Client: The target is a bacterial SRPBCC family protein: MKVQKMIEIKAIPEKIWPYLIVPEKVLQWCITYKRFEYAGDQHRGVGTPLYIEEQAGVGLTKMQFKVTEWEENARLALQMVSGTSYKSYRQELPLEPIQSGSRFTFMEEIILPYGIFGKLIGLLAERMSSATVDKMFLKLRTLVEA

My starting design is this 64-residue minibinder: MTEEEARETLARSRESAIAILARQERRARETGEKGLTDEEFDAGAITISEMREAAEFLKRLAAQ

How does it sit?

Consultant: All structures and binding effects here are computed, not measured. Two binder helices and their connecting loop cover a largely hydrophobic helical stretch of the target. On helix 1, R14, A17 and I18 meet target L120, I20 meets L124, and L21 lies against L123, L124 and R127. Binder Q24 hydrogen-bonds to that arginine, and E25 forms a salt bridge with it. Loop residue L36 touches target R127 and M128. Along helix 2, F41, T47, I48 and M51 together cover target I121, L124, A125, M128 and A131, while R52 hydrogen-bonds to target S85.

Client: Is predicted binding lower or higher after L58F?

Consultant: Neither; essentially the same. Neither side chain at this helix 2 position keeps steady contact with the target, so the starting design remains the baseline.

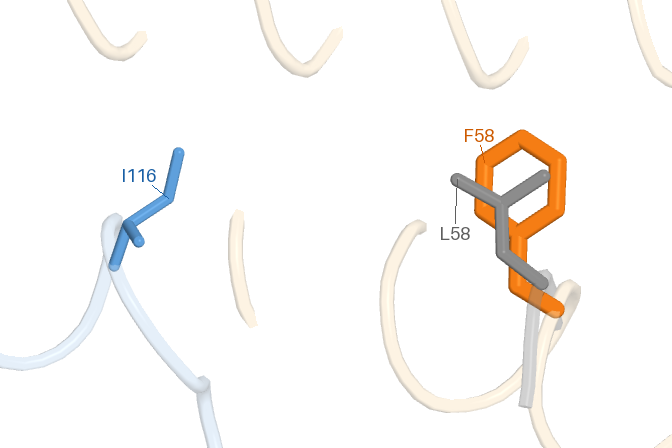
Swap L58F near target I116, with the old side chain gray, the new one orange and target residues blue. Dashes in these pictures mark polar contacts in a single prediction; the discussion ignores those that don't recur across predictions.

Client: Is the binder improved by I18V?

Consultant: It appears not; predicted binding hardly changes. Valine is a carbon smaller but still reaches target L120 from helix 1. We keep the baseline.

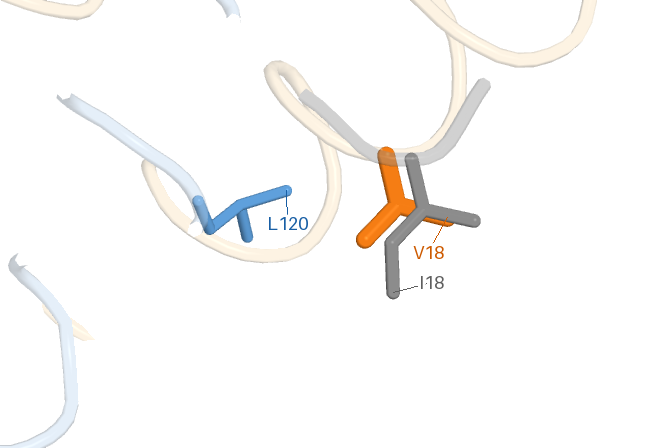
Swap I18V with target L120.

Client: Would it bind better or worse after I20F+R52Q?

Consultant: Worse, by prediction. On helix 1, position 20 trades target L124 for L120, while on helix 2 the glutamine loses the hydrogen bond to target S85. The binder shifts toward target F117, and A17, I18 and L21 each lose a leucine contact. Either swap could be responsible, and neither is kept.

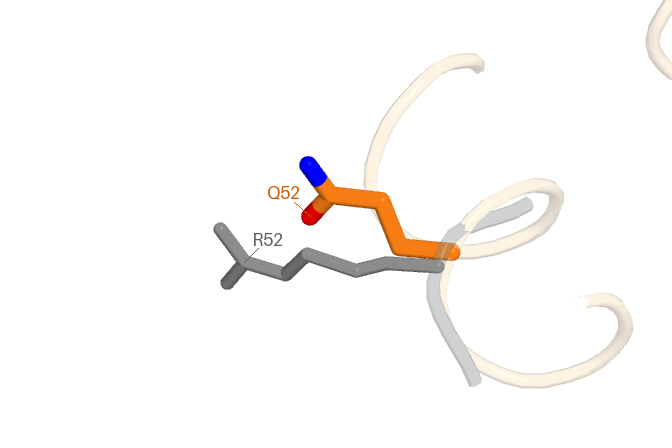
Swap R52Q, with the old binder laid onto the new pose and no target residue close enough to draw.

Client: Does A55L make it stickier?

Consultant: Yes, stickier in the model. Alanine has no steady contact here, whereas leucine reaches from helix 2 to target Y114 and F117. Binder R14 also picks up F117. Covering those aromatic rings with a nonpolar side chain probably explains the gain. This variant becomes the baseline.

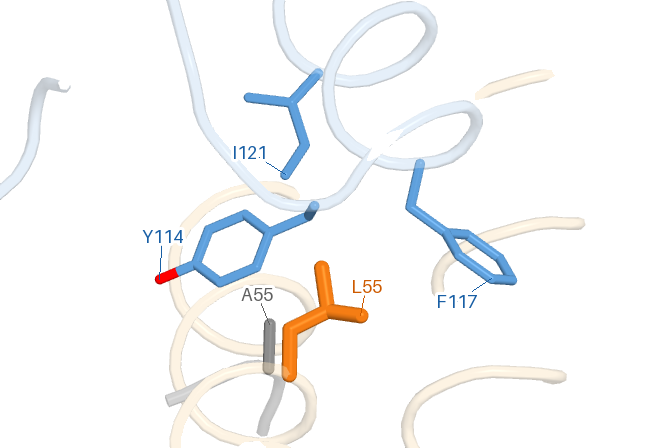
Swap A55L with target Y114, F117 and I121.

Client: Is binding expected to be lower or higher after Q24H?

Consultant: Much lower. In this baseline the helix 1 glutamine only grazes target R127; histidine rests against L123 instead. The binder shifts, pulling A17 and I18 off target L120 and L10 off F117, despite new contacts nearby. The rigid ring may not fit the original arrangement. The baseline stands.

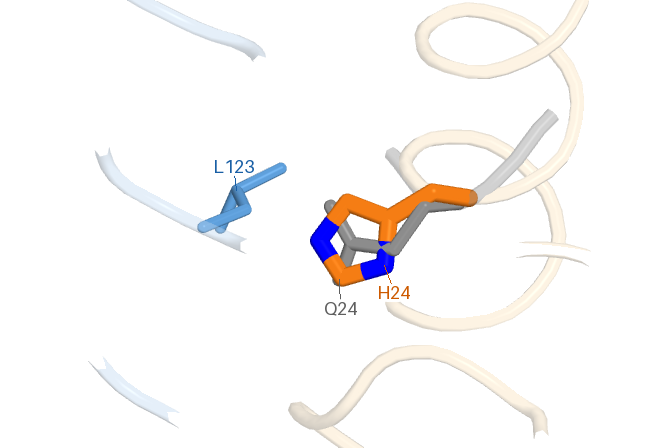
Swap Q24H with target L123, the old binder laid onto the new pose.

Client: Does L21D+L36W improve the design?

Consultant: It appears not; predicted binding worsens sharply. Aspartate forms a salt bridge with target R127 but gives up L123 and L124. The loop tryptophan adds target L124 and A131 to the old leucine's contacts, yet binder A17, I18 and I20 all lose their leucine partners. Weakened hydrophobic contact along helix 1 may outweigh the gains, though this variant cannot separate the swaps. Both are dropped.

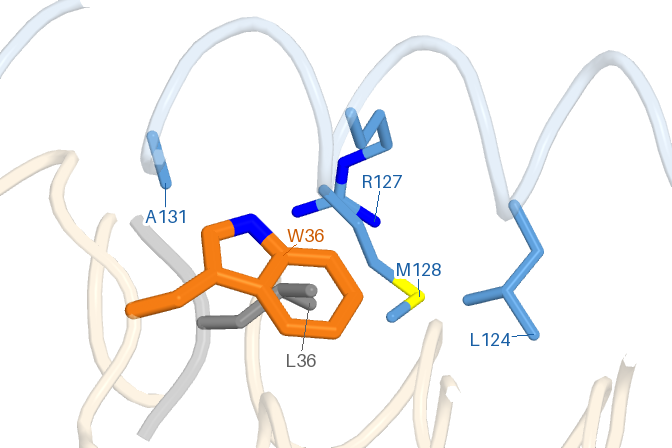
Swap L36W with target L124, R127, M128 and A131.

Client: Would binding be better or worse with A45Q+R52V?

Consultant: Better, the prediction says. Both sit on helix 2. Alanine only brushes target G57, V58 and M128, while the longer glutamine settles against G57 and M128. Valine gives up the hydrogen bond to target S85 and lightly touches Y114 and I121. A closer fit at 45 is plausible, but the credit belongs to the pair. Both join A55L in the baseline.

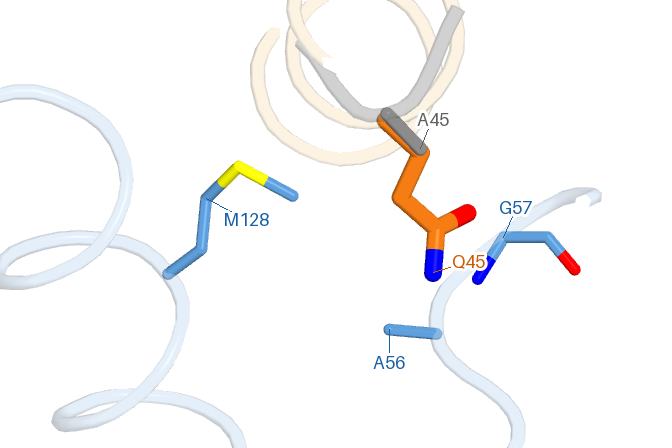
Swap A45Q with target A56, G57 and M128.

Client: Is it stickier with Q45L?

Consultant: No, it is predicted to be far less sticky. Leucine meets target L124 instead of G57 and M128, and the binder adopts a different pose. Glutamine's unbranched reach and polar tip may suit the edge of that target loop better than a branched hydrocarbon. Q45 stays.

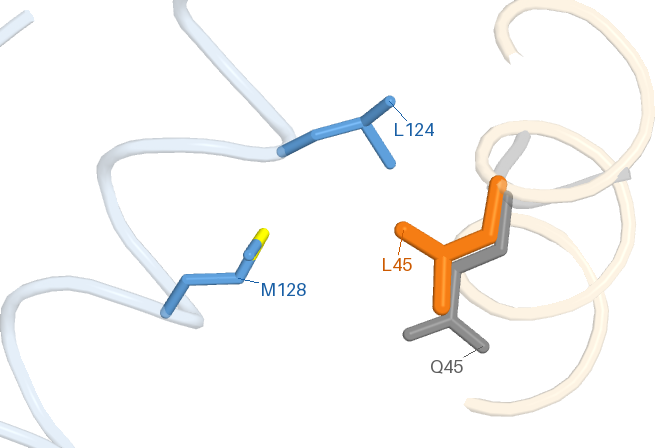
Swap Q45L with target L124 and M128, the old binder laid onto the new pose.

Client: Is computed binding lower or higher after E25L+L55N?

Consultant: Far lower. On helix 1, leucine cannot replace the salt bridge to target R127 and finds no steady partner. On helix 2, asparagine keeps target F117 but loses Y114, and binder E56 loses its hydrogen bond to that tyrosine. Either loss could matter, and neither swap is kept.

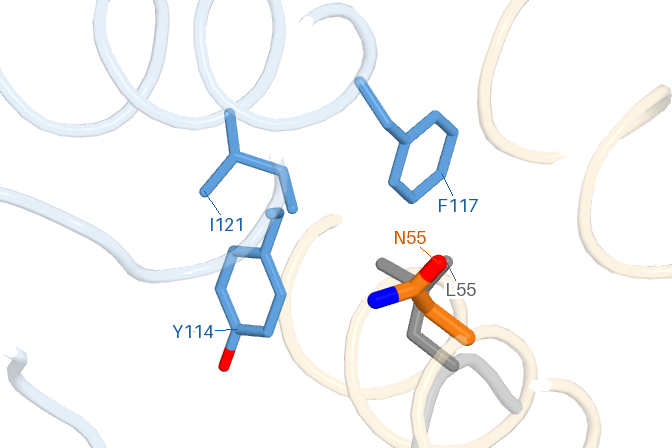
Swap L55N with target Y114, F117 and I121.

Client: Is the binder improved by L21E?

Consultant: It appears not; modelled binding worsens. Glutamate gains a salt bridge to target R127 and a hydrogen bond to the L124 backbone, but loses leucine's nonpolar contacts with L123 and L124. Binder T47 also comes off L124. As with aspartate, the new polar bonds seem a poor trade for hydrophobic cover. L21 stays.

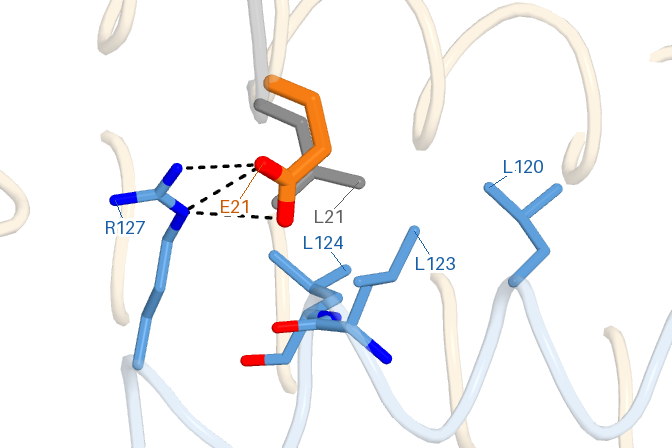
Swap L21E with target L120, L123, L124 and R127.

Client: Would it bind better or worse after A17W+E25D?

Consultant: Much worse, in the prediction. In the baseline these helix 1 residues meet target L120 and R127, respectively. The variant cannot be placed reliably, so there are no new contacts to read. Tryptophan might crowd the space alanine occupies, but that is a guess. The baseline holds.

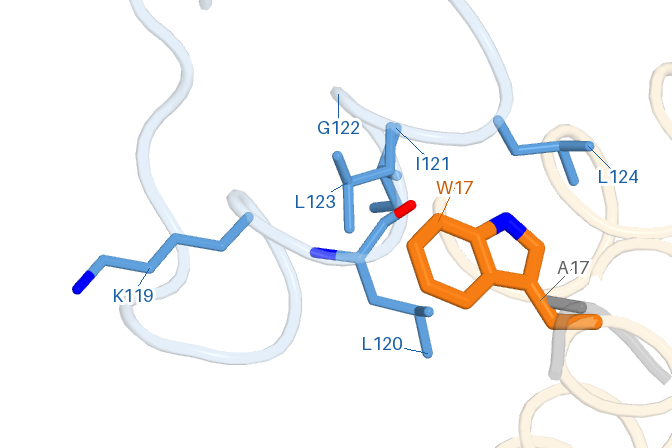
Swap A17W, laid onto the earlier design's pose, with target residues K119 through L124.

Client: Does R14F make the binder stickier?

Consultant: Yes, it is predicted to be stickier. Phenylalanine on helix 1 touches target F117 and L120 just as arginine does, and binder M51 now reaches F117 too. An uncharged aromatic ring probably suits these oily partners better. R14F enters the baseline.

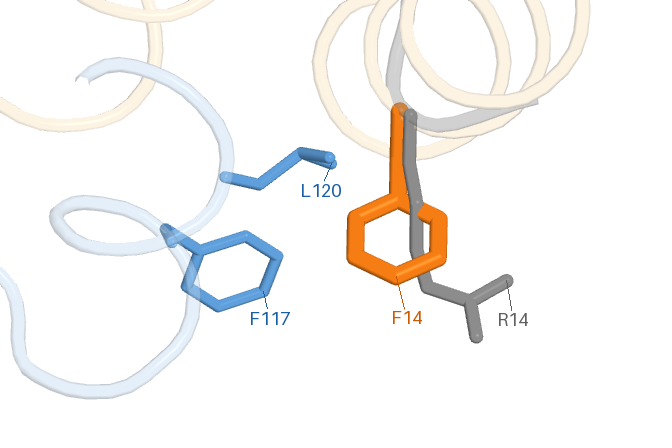
Swap R14F with target F117 and L120.

Client: Is predicted binding lower or higher after I48W?

Consultant: Lower. Isoleucine on helix 2 lies against target I121, L124 and A125. Tryptophan leaves L124 and extends to target A56 and G57. Binder Q45 and S49 gain hydrogen bonds to the target backbone, but I20 loses L124 and M51 loses F117. The bulk seems to favor the target's loop at the expense of its helix. I48 stays.

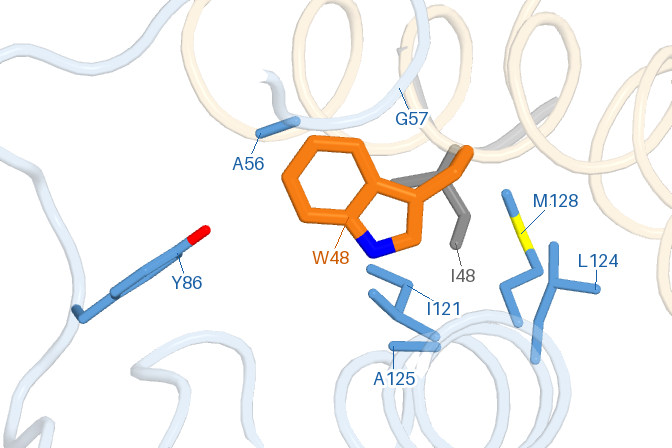
Swap I48W with target A56, G57, Y86, I121, L124, A125 and M128.

Client: Is the design improved by Q24N+E25D?

Consultant: It appears not; expected binding is about the same. Both helix 1 side chains shorten, yet retain their hydrogen bond and salt bridge to target R127. Since E25D is tolerated here, A17W looks the likelier cause of the earlier drop. The baseline is unchanged.

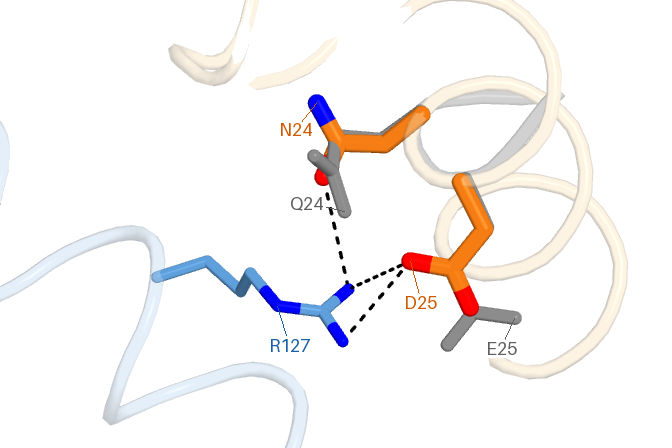
Swaps Q24N+E25D with target R127.

Client: Would it bind better or worse with L21I?

Consultant: Neither; the prediction is similar. Isoleucine keeps leucine's contacts with target L123, L124 and R127. Given the acidic variants, hydrophobic character seems to matter more here than exact branching. We keep leucine.

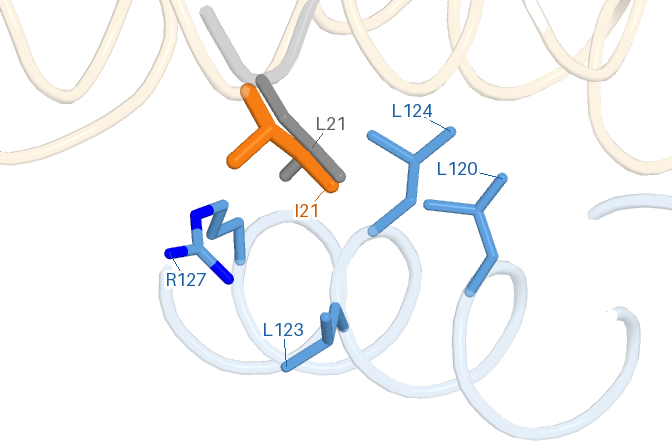
Swap L21I with target L120, L123, L124 and R127.

Client: Does G44I make it stickier?

Consultant: No, far less sticky by prediction. The helix 2 glycine just skims target L124 and M128, and with isoleucine the model finds no dependable placement. There is probably too little room for a branched side chain. G44 stays.

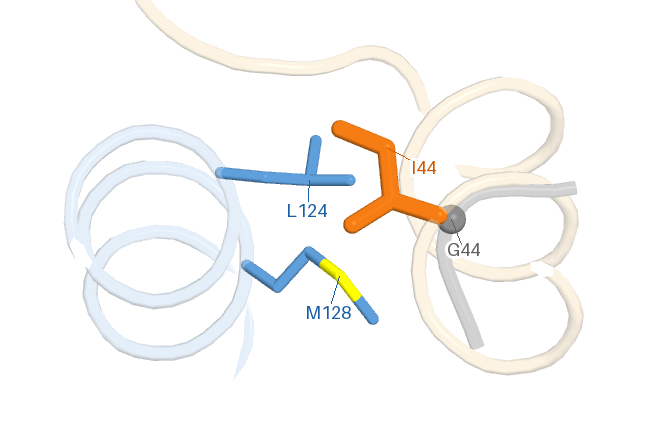
Swap G44I, laid onto the earlier design's pose, with target L124 and M128.

Client: Is modelled binding lower or higher after F41L?

Consultant: Lower. Leucine on helix 2 still touches target M128 and A131, while binder I48 gains M128 and L21 loses R127. Those contacts don't clearly explain the decline, though the broader ring may cover the surface better. F41 stays.

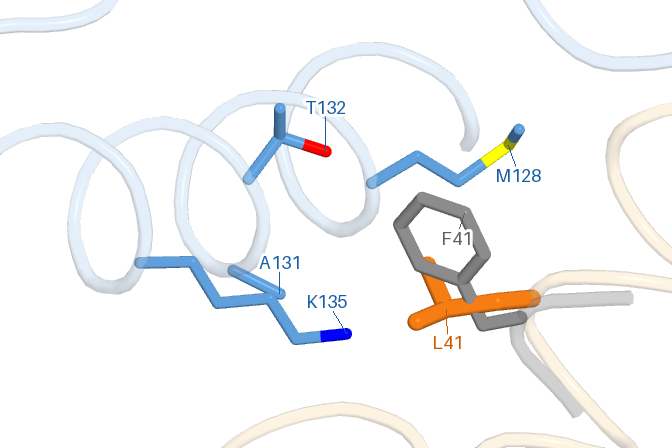
Swap F41L with target M128, A131, T132 and K135.

Client: Which design comes out best overall?

Consultant: The one carrying R14F+A45Q+R52V+A55L. It is predicted to bind far better than the start, with a confidently modelled interface.

Its sequence is: MTEEEARETLARSFESAIAILARQERRARETGEKGLTDEEFDAGQITISEMVEALEFLKRLAAQ

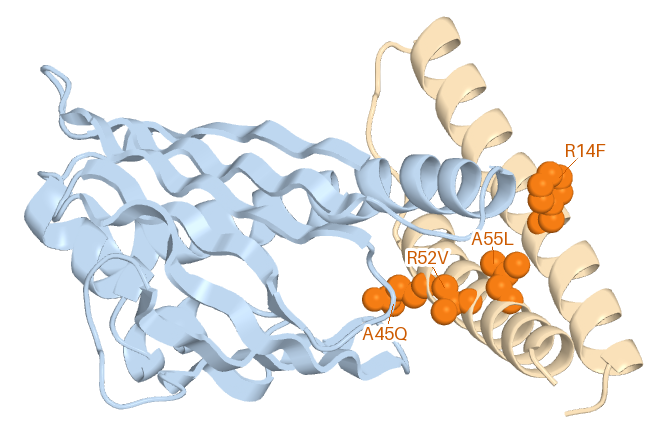
The final complex, with the target pale blue, the binder pale orange and side chains that differ from the start as orange spheres.

Client: So what does this target want from a binder?

Consultant: The predictions favor hydrophobic cover from target Y114 to A131, with polar partners at the edges. Binder F14 and L55, alongside L10 and M51, surround target F117, and L55 also meets Y114. Target L120, I121, L123 and L124 take mostly aliphatic side chains: isoleucine or valine at binder 18, leucine or isoleucine at 21, and isoleucine at 20 and 48. Phenylalanine is preferred to leucine at 41, against target M128 and A131.

At the edges, the predictions favor glutamine at binder 45 beside target G57, adopted together with V52. An amide at 24 and an acid at 25 suit target R127, with either length tolerated.

They argue against bulk at binder 44 and 48, and probably 17, as well as histidine at 24, leucine at 45 and acids at 21. An added salt bridge or hydrogen bond is not expected to pay when it costs contact with the target's leucines.